Reading the interface between a minibinder and GFA

The binder covers a mixed surface of the glutathione-dependent formaldehyde-activating protein (GFA) from Gammaproteobacteria. Strands, loops and short stretches of helix contribute to it, offering aromatic and aliphatic side chains alongside small polar residues and several lysines. The binder is a minibinder of 64 residues. All structures and binding outcomes here come from computation, not measurement.

Target sequence: MQGKCLCGNTEFSCDVSTTPLKIYQCHCSLCKKQSGSSANSATIIEATHFQWTKRHNIKIWKKPTGFSAHFCGECGCPVPNDFAGKYVWIPVGLLEMADRSVTVEVVANFCLSSKSDWHSIDSEAANFEGLPSFKEVLALLS

Starting binder: MRRIPAMRPEEEAEDYVVVEAEDVDELDRIEAEVDEDEIRYLSFNGSGGILLRIPREAYERLVQ

Predicted complex (target, then binder):
Amino acid sequence: MQGKCLCGNTEFSCDVSTTPLKIYQCHCSLCKKQSGSSANSATIIEATHFQWTKRHNIKIWKKPTGFSAHFCGECGCPVPNDFAGKYVWIPVGLLEMADRSVTVEVVANFCLSSKSDWHSIDSEAANFEGLPSFKEVLALLS
Amino acid sequence: MRRIPAMRPEEEAEDYVVVEAEDVDELDRIEAEVDEDEIRYLSFNGSGGILLRIPREAYERLVQ
């Protein structure tokens, strides 16, 4: 599976082992601002299944509280980043799915205590008022 | 493990602190020391580690 930012200066490939592709949505206030939407739709994979093919101009902005944003310095798109030592966080909107029979499943919603009233969620997903443990997130995505 | 300022003042109350687990091994150490109902995960989004709120006494034991 391939992914790229809007301008194409950031490009990557990843090997997602599941069908359907499992993703989560985080409804916290920081994720809403970072995505400019009602939630941040993402997945997490092991770094051994991820490769940069173009890495031209990535900028990083980091709050003192530890939250950070990696984005393309040319077009502003959020881009993948290394995470928790051996994982990569992937914003799902960058994934190229136009020519694939890949289905996507939202397996979890996080931070529903901050959910926007105008966002509808799938009742069959694992739904959390806050964040579950990281091990639980990995299990849900596997 | 790194103690960090809370995103909101009430998250770093006298009984609790906010920490960043650098990787999953450090997270395992924290989860072994702190009861599940006393951990609050705050963020997975970013280039660092995992942000969580834990009891201050548990933090003090972990850093000894």

Each variant is made from the best design so far and compared with it. Target residues are always identified as such; all others belong to the binder.

Is the S43->H variant predicted to improve on the starting design? Prediction: No, they are roughly equal. On the second strand, S43 only grazes target F67 and L131, while the larger histidine rests against target L30 and F67. The added contact brings no clear benefit, and serine stays.

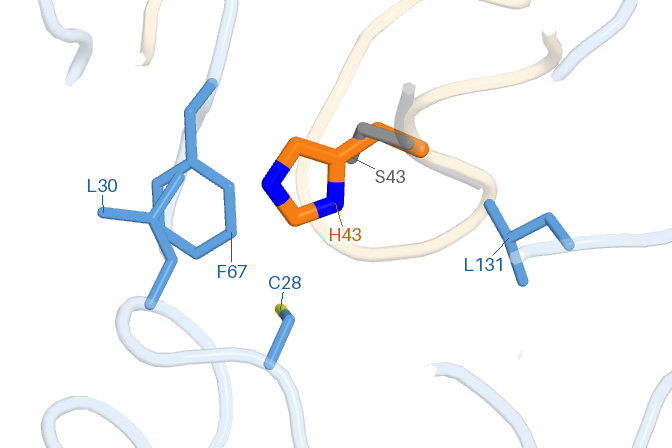
S43->H beside target L30, F67 and L131, with the old side chain gray, the new one orange and target residues blue. In every panel, a dashed line is a polar contact in that particular model; the discussion ignores those that don't recur across predictions.

Might R2->K + Y41->R be expected to bind more poorly? Prediction: No, binding should be similar. Lysine at loop position 2 still puts a positive charge near target K62. On the second strand, arginine lies along target L131, P132 and S133 as tyrosine does, which suggests that its long chain can stand in for the ring. Neither change is kept.

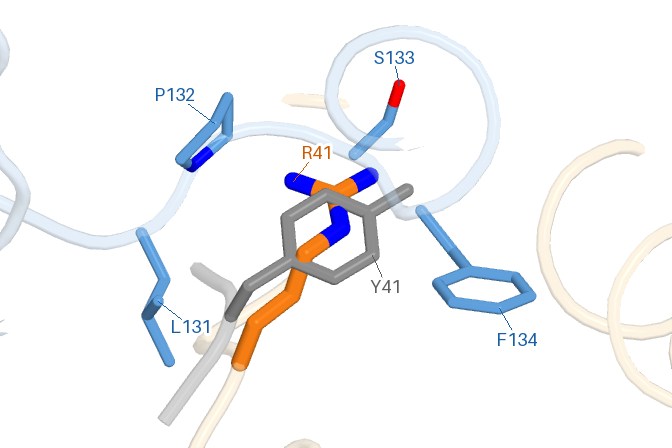
Y41->R with target L131, P132, S133 and F134.

After I4->A, how well does this binder bind? Prediction: Probably about as well as before. Shortening this loop residue removes most of its contact with target T65, but the neighboring P5 settles against that threonine and may compensate. Y41 also loses contact with target L131. Isoleucine stays.

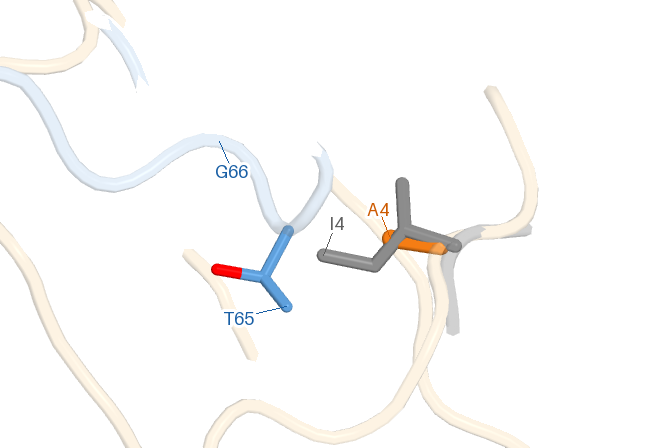
I4->A near target T65 and G66.

Is binding expected to be better after Y41->V, or not? Prediction: No, it is worse. Tyrosine spans target L131, P132 and S133, whereas the valine variant cannot be placed reliably on the target. A short, branched side chain plausibly lacks the reach that tyrosine and arginine share. Y41 is retained.

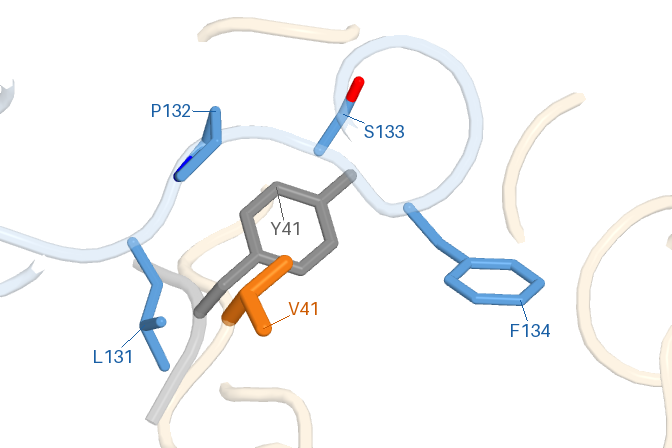
Y41->V alongside target L131, P132, S133 and F134.

What does M7->E do to predicted affinity for the target? Prediction: It raises it. Methionine in this loop leans on target T65. Glutamate keeps that contact, adds a hydrogen bond to the same threonine, touches target L30 and forms a salt bridge with target K63. An acid seems well suited to a spot offering both a hydroxyl and a positive charge. E7 is carried forward.

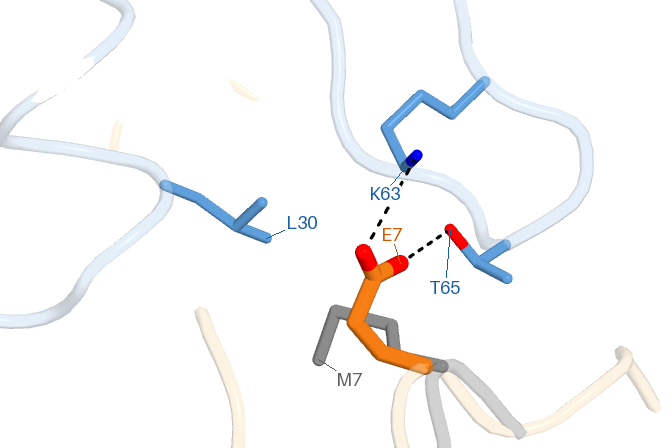
M7->E among target L30, K63 and T65.

Is I4->V + L51->V predicted to improve on the best design so far? Prediction: Yes, it is an improvement. I4 by now only skims target P64, T65 and G66, and valine sits more closely against target T65. On the third strand, V51 draws back from target G66, which leucine contacts. Elsewhere, P5 meets target P64 and T65, R8 hydrogen-bonds to target S29, and I50 leaves target A84. Smaller side chains may let the loop seat better, though neither change can be credited alone. Both are kept.

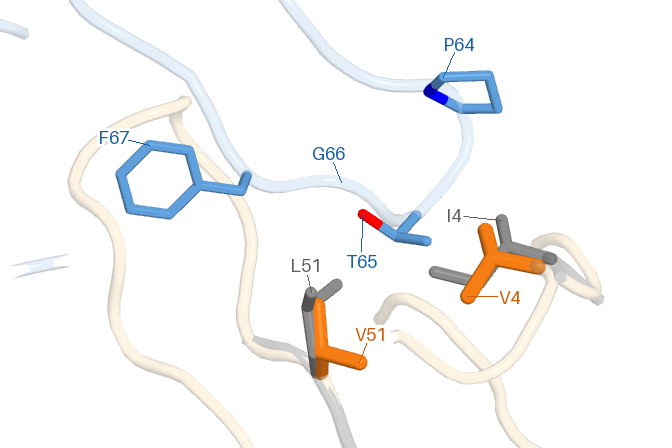
I4->V + L51->V near target P64, T65, G66 and F67.

Might E7->Q be expected to bind more poorly? Prediction: Yes, poorer binding is expected. Glutamine has nearly the shape of glutamate and preserves the packing against target L30 and T65 and the hydrogen bond to the latter. It lacks the charge, however, and the salt bridge to target K63 disappears. This points to the charge as a main source of the value of E7, which stays.

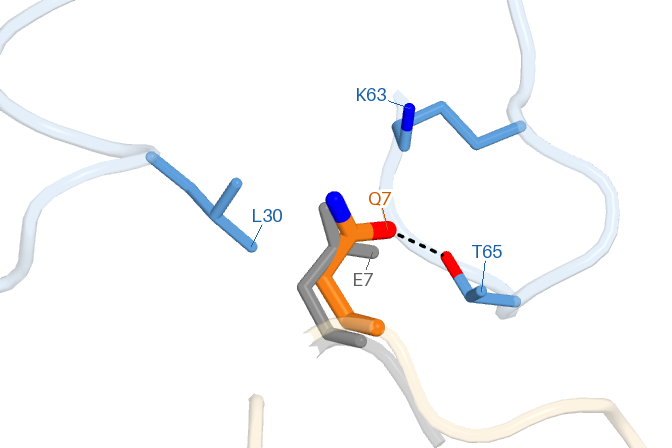
E7->Q with target L30, K63 and T65.

After R8->F + G48->E, how well does the binder bind? Prediction: Probably better than before. Loop position 8 trades a hydrogen bond to target S29 for nonpolar contact with target L30. On the third strand, E48 retains glycine's backbone hydrogen bond with target A84, while its side chain forms a salt bridge with target K62 and both touches and hydrogen-bonds to target H70. N45 also shifts from target F67 toward target Y24, C31 and N40. Either change could account for the gain, and both are carried forward.

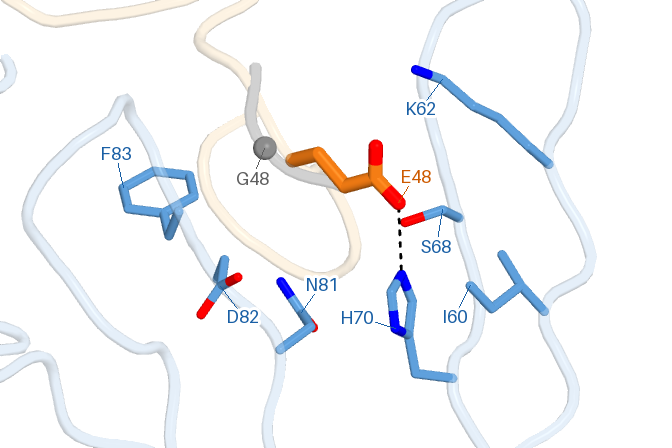
G48->E amid target residues including K62, S68, H70 and F83.

Is modelled binding better after E7->T + Y41->V, or not? Prediction: No, it is far worse. Threonine still contacts target L30 and hydrogen-bonds to target T65, but cannot form the salt bridge with target K63. V41 touches target L131 in place of target P132 and S133. Losing the charge at 7 and shortening 41 have each been costly alone, so both probably contribute. Neither is kept.

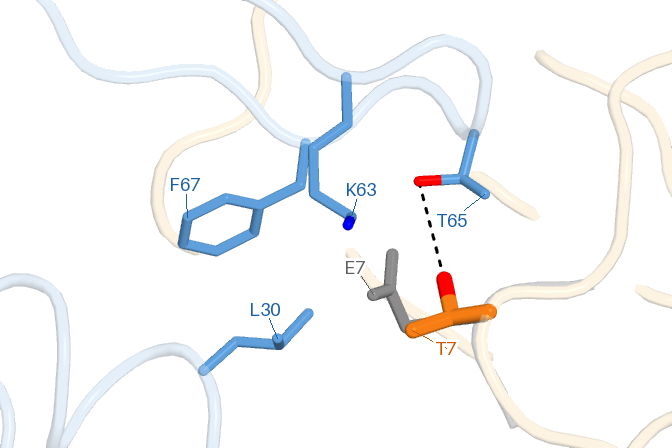
E7->T beside target L30, K63, T65 and F67.

What does N45->G do to computed affinity? Prediction: It leaves it about the same. This second-strand asparagine hydrogen-bonds to target Y24 and W89 and also lies against target C31 and N40. Glycine merely brushes target Y24, F83 and W89. The contacts do not explain why so much can go at so little cost. The best design so far is unchanged.

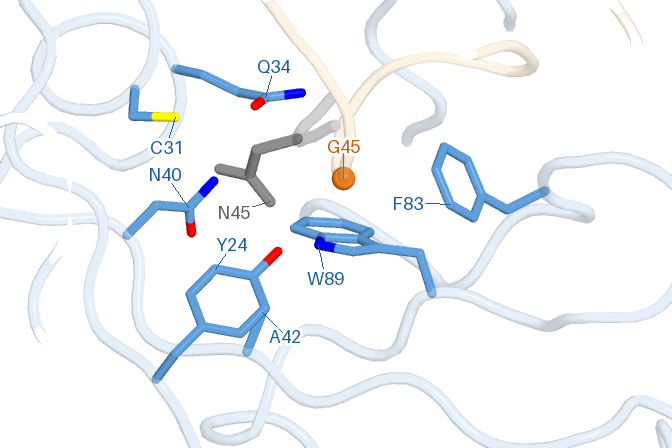
N45->G amid target residues including Y24, C31, N40 and W89.

Is P5->Y + V24->T predicted to be an improvement? Prediction: No, it is roughly equal. In the loop, Y5 gains a backbone hydrogen bond with target P64 but gives up proline's contact with target T65. On the first helix, T24 keeps valine's backbone bond to target A84 and its packing against target Y87 and F134, but loses target K86. Salt bridges from E20 to target K62 and from E31 to target K135 also go. Gains and losses may cancel, and neither change is adopted.

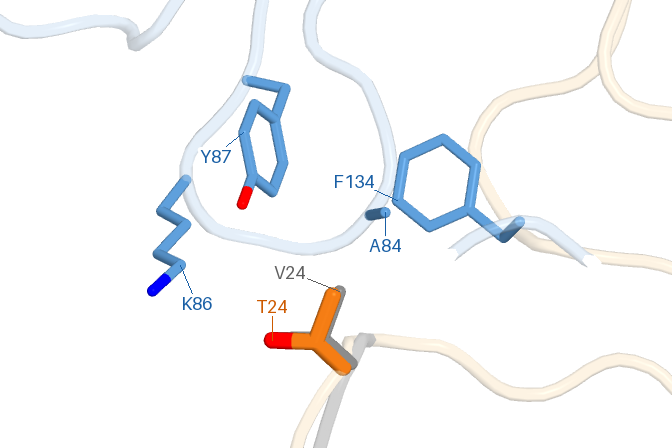
V24->T with target A84, K86, Y87 and F134.

Might F44->D + E48->F be expected to bind more poorly? Prediction: Yes, binding should be poorer. On the second strand, F44 sits in a hydrophobic patch formed by target F83, L131, F134 and V137. Aspartate abandons it for target Y24 and C26. Meanwhile F48 makes no lasting contact, forfeiting glutamate's links to target K62, H70 and A84. Both replacements look chemically mismatched, though their costs cannot be separated. Both are discarded.

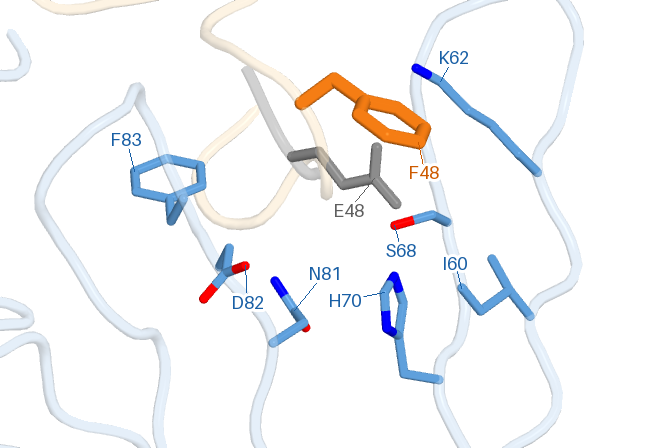
E48->F near target residues including K62, S68, H70 and F83.

After P5->F + Y41->I + F44->N + N45->Y, how well does the binder bind? Prediction: Probably far less well than before. No dependable binding arrangement emerges, so the new contacts are unknown. The changes replace the proline next to target P64 and T65, the tyrosine along target P132 and S133, the phenylalanine in the hydrophobic patch and the asparagine bonded to target Y24 and W89. Losing the rings at 41 and 44 is a plausible cause, but nothing is isolated. None is kept.

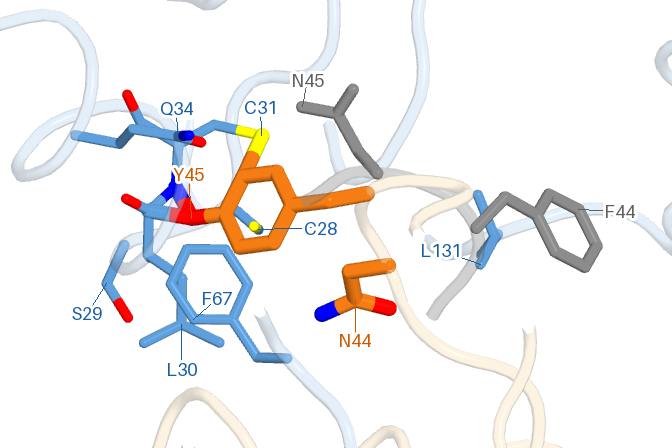
N45->Y + F44->N near target residues including L30, C31, Q34, F67 and L131.

Is binding expected to be better after E20->L + E38->F + S43->H + N45->G, or not? Prediction: Better, yes. On the first strand, L20 gives up the salt bridge to target K62, while loop position 38 has no stable target contact in either form. H43 reaches target L30. G45 exchanges asparagine's contacts around target Y24 and W89 for backbone hydrogen bonding with target S68, taking over from G46. S47 also bonds to that serine, Y41 regains target L131, and R2 no longer sits near the like charge of target K62. The changes at 43 and 45 are each neutral alone in earlier designs, so the benefit may depend on the combination. All four are carried forward.

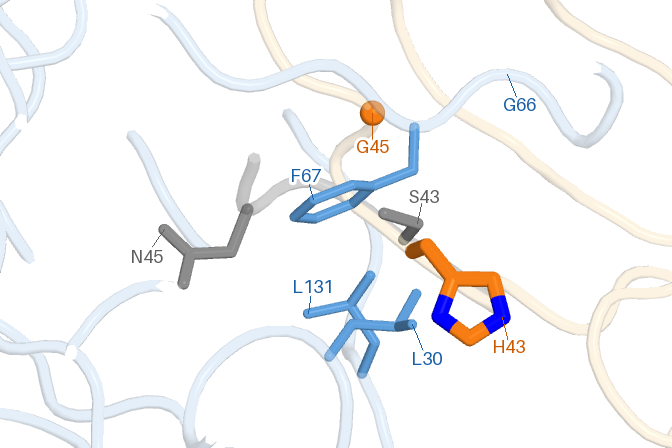
N45->G + S43->H near target L30, G66, F67 and L131, with the old binder overlaid on the new pose.

What does A6->P + E26->D do to predicted affinity? Prediction: It raises it. Loop position 6 only grazes target T65 before and after, and position 26 on the first helix makes no sustained contact either way. D23 gains contact with target A84. Proline might stiffen the loop in a useful shape, but the direct contacts do not explain the result. Both changes are kept.

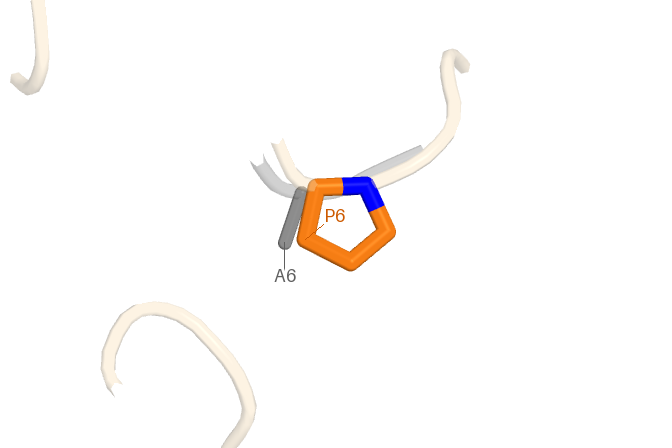
A6->P, with no target residue near enough to be drawn.

Is P5->E + E7->P predicted to improve on the best design so far? Prediction: No, it is a step backward. E5 keeps contact with target T65 and adds a backbone hydrogen bond with target P64. P7 still touches target T65 but loses the hydrogen bond to it, along with target L30 and the salt bridge to target K63. Farther away, F44 loses target F83 and G45 loses target S68. An acid at 5 apparently does not replace the one at 7, and both changes are dropped.

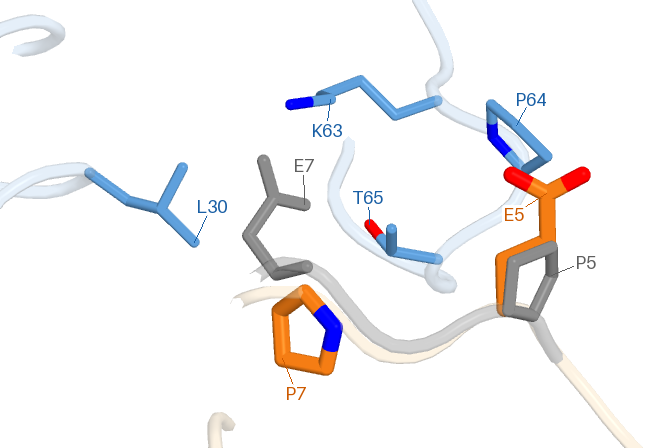
E7->P + P5->E with target L30, K63, P64 and T65.

Might D26->E + H43->L + G45->P + E48->G be expected to bind more poorly? Prediction: Yes, much poorer binding is expected. Position 26 remains without a stable contact, and L43 moves from target L30 to target F83 and L131. P45, which has no backbone NH to donate, loses the bonding to target S68 and rests against target C31 and W89. G48 makes a backbone bond with target A84 but has no charge to offer target K62. F44 also slips off target Y24 and F134. Several losses probably add up, and none of the changes is kept.

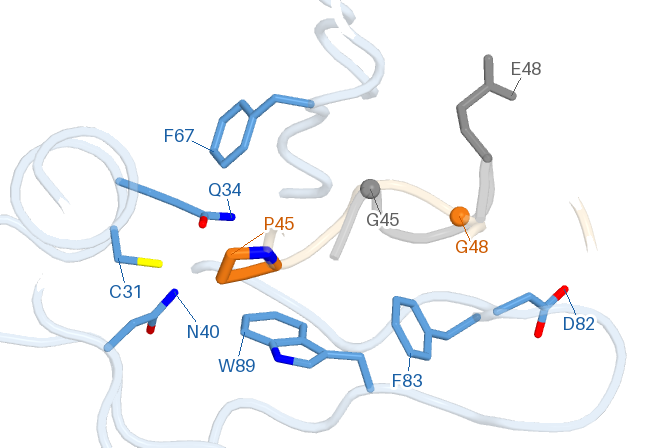
G45->P + E48->G near target C31, F67, F83 and W89, with the old binder overlaid on the new pose.

After E7->Q + V24->W, how well does the binder bind? Prediction: Probably far less well than before. Q7 again loses the salt bridge to target K63. W24 keeps target Y87 and F134 and adds target F83 and K86, but valine's backbone bond to target A84 goes, as do the contacts of D23 with target A84 and L27 with target F134. The drop exceeds that of E7->Q alone, suggesting that tryptophan crowds the helix, although the two comparisons start from different designs. Neither change is adopted.

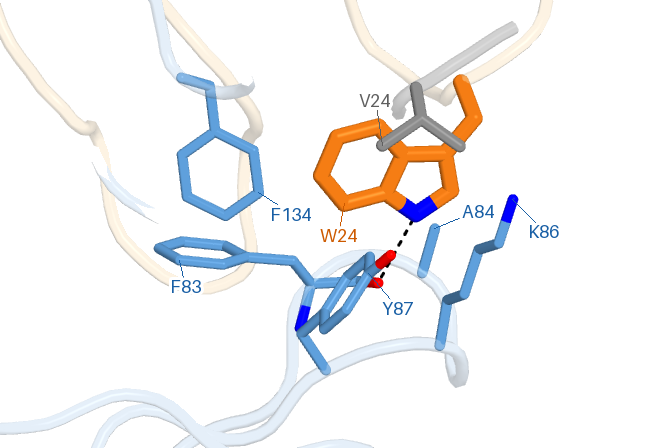
V24->W among target F83, A84, K86, Y87 and F134.

Is modelled binding better after E7->K + S47->Y, or not? Prediction: No, it is far worse. K7 carries the same charge as target K63 and gives up all of glutamate's contacts for a hydrogen bond to target S29. In the loop before the third strand, Y47 lies against target F67, losing serine's hydrogen bonds to target S68 and H70. F8 also leaves target L30, and F44 leaves target F134. Charge reversal and added bulk may both contribute, and neither change is kept.

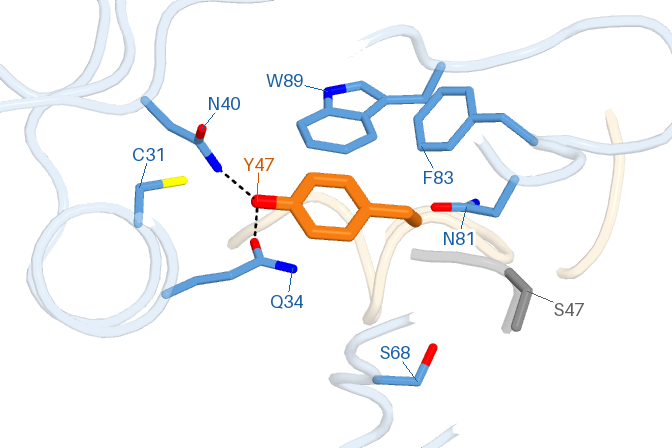
S47->Y near target S68, N81, F83 and W89, with the old binder overlaid on the new pose.

The best design overall carries I4->V + A6->P + M7->E + R8->F + E20->L + E26->D + E38->F + S43->H + N45->G + G48->E + L51->V. It is predicted to bind far better than the starting design, and its interface is modelled with confidence.

Final binder: MRRVPPEFPEEEAEDYVVVLAEDVDDLDRIEAEVDEDFIRYLHFGGSEGIVLRIPREAYERLVQ

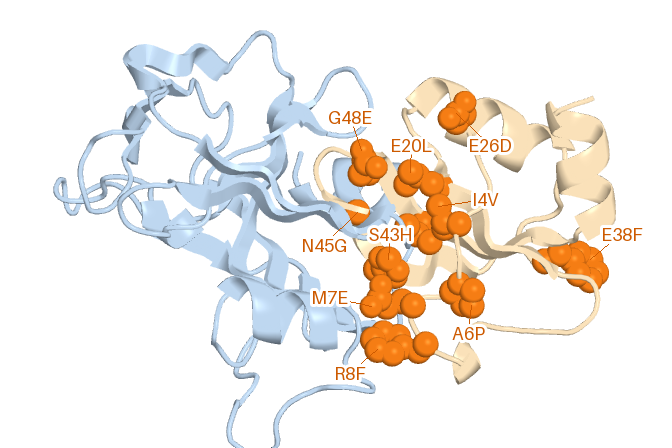
The whole final complex, with the target pale blue, the binder pale orange and side chains that differ from the start shown as orange spheres.

The predictions favor a binder that pairs acids with this target's lysines and covers its hydrophobic patch. The clearest case is glutamate at 7, facing target K63 and T65. E48 similarly meets target K62, and D28 and E31 meet target K135, though their separate contributions are untested. The patch around target F83 and F134 takes an aromatic F44, supported by aliphatic V24, L27 and I50. Position 41 appears to need a long side chain, tyrosine or arginine, along target L131 to S133. On the evidence of combined changes, the predictions also favor compact V4 and P5 beside target T65, rings at 8 and 43 against target L30, and small G45 and S47 hydrogen-bonding to target S68.

The predictions most clearly disfavor removing the negative charge at 7 and putting a short, branched residue at 41. With less certainty, since these changes come only in combinations, they also argue against a small polar residue at 44, proline at 45, loss of the acid at 48, and bulky rings at 24 or 47.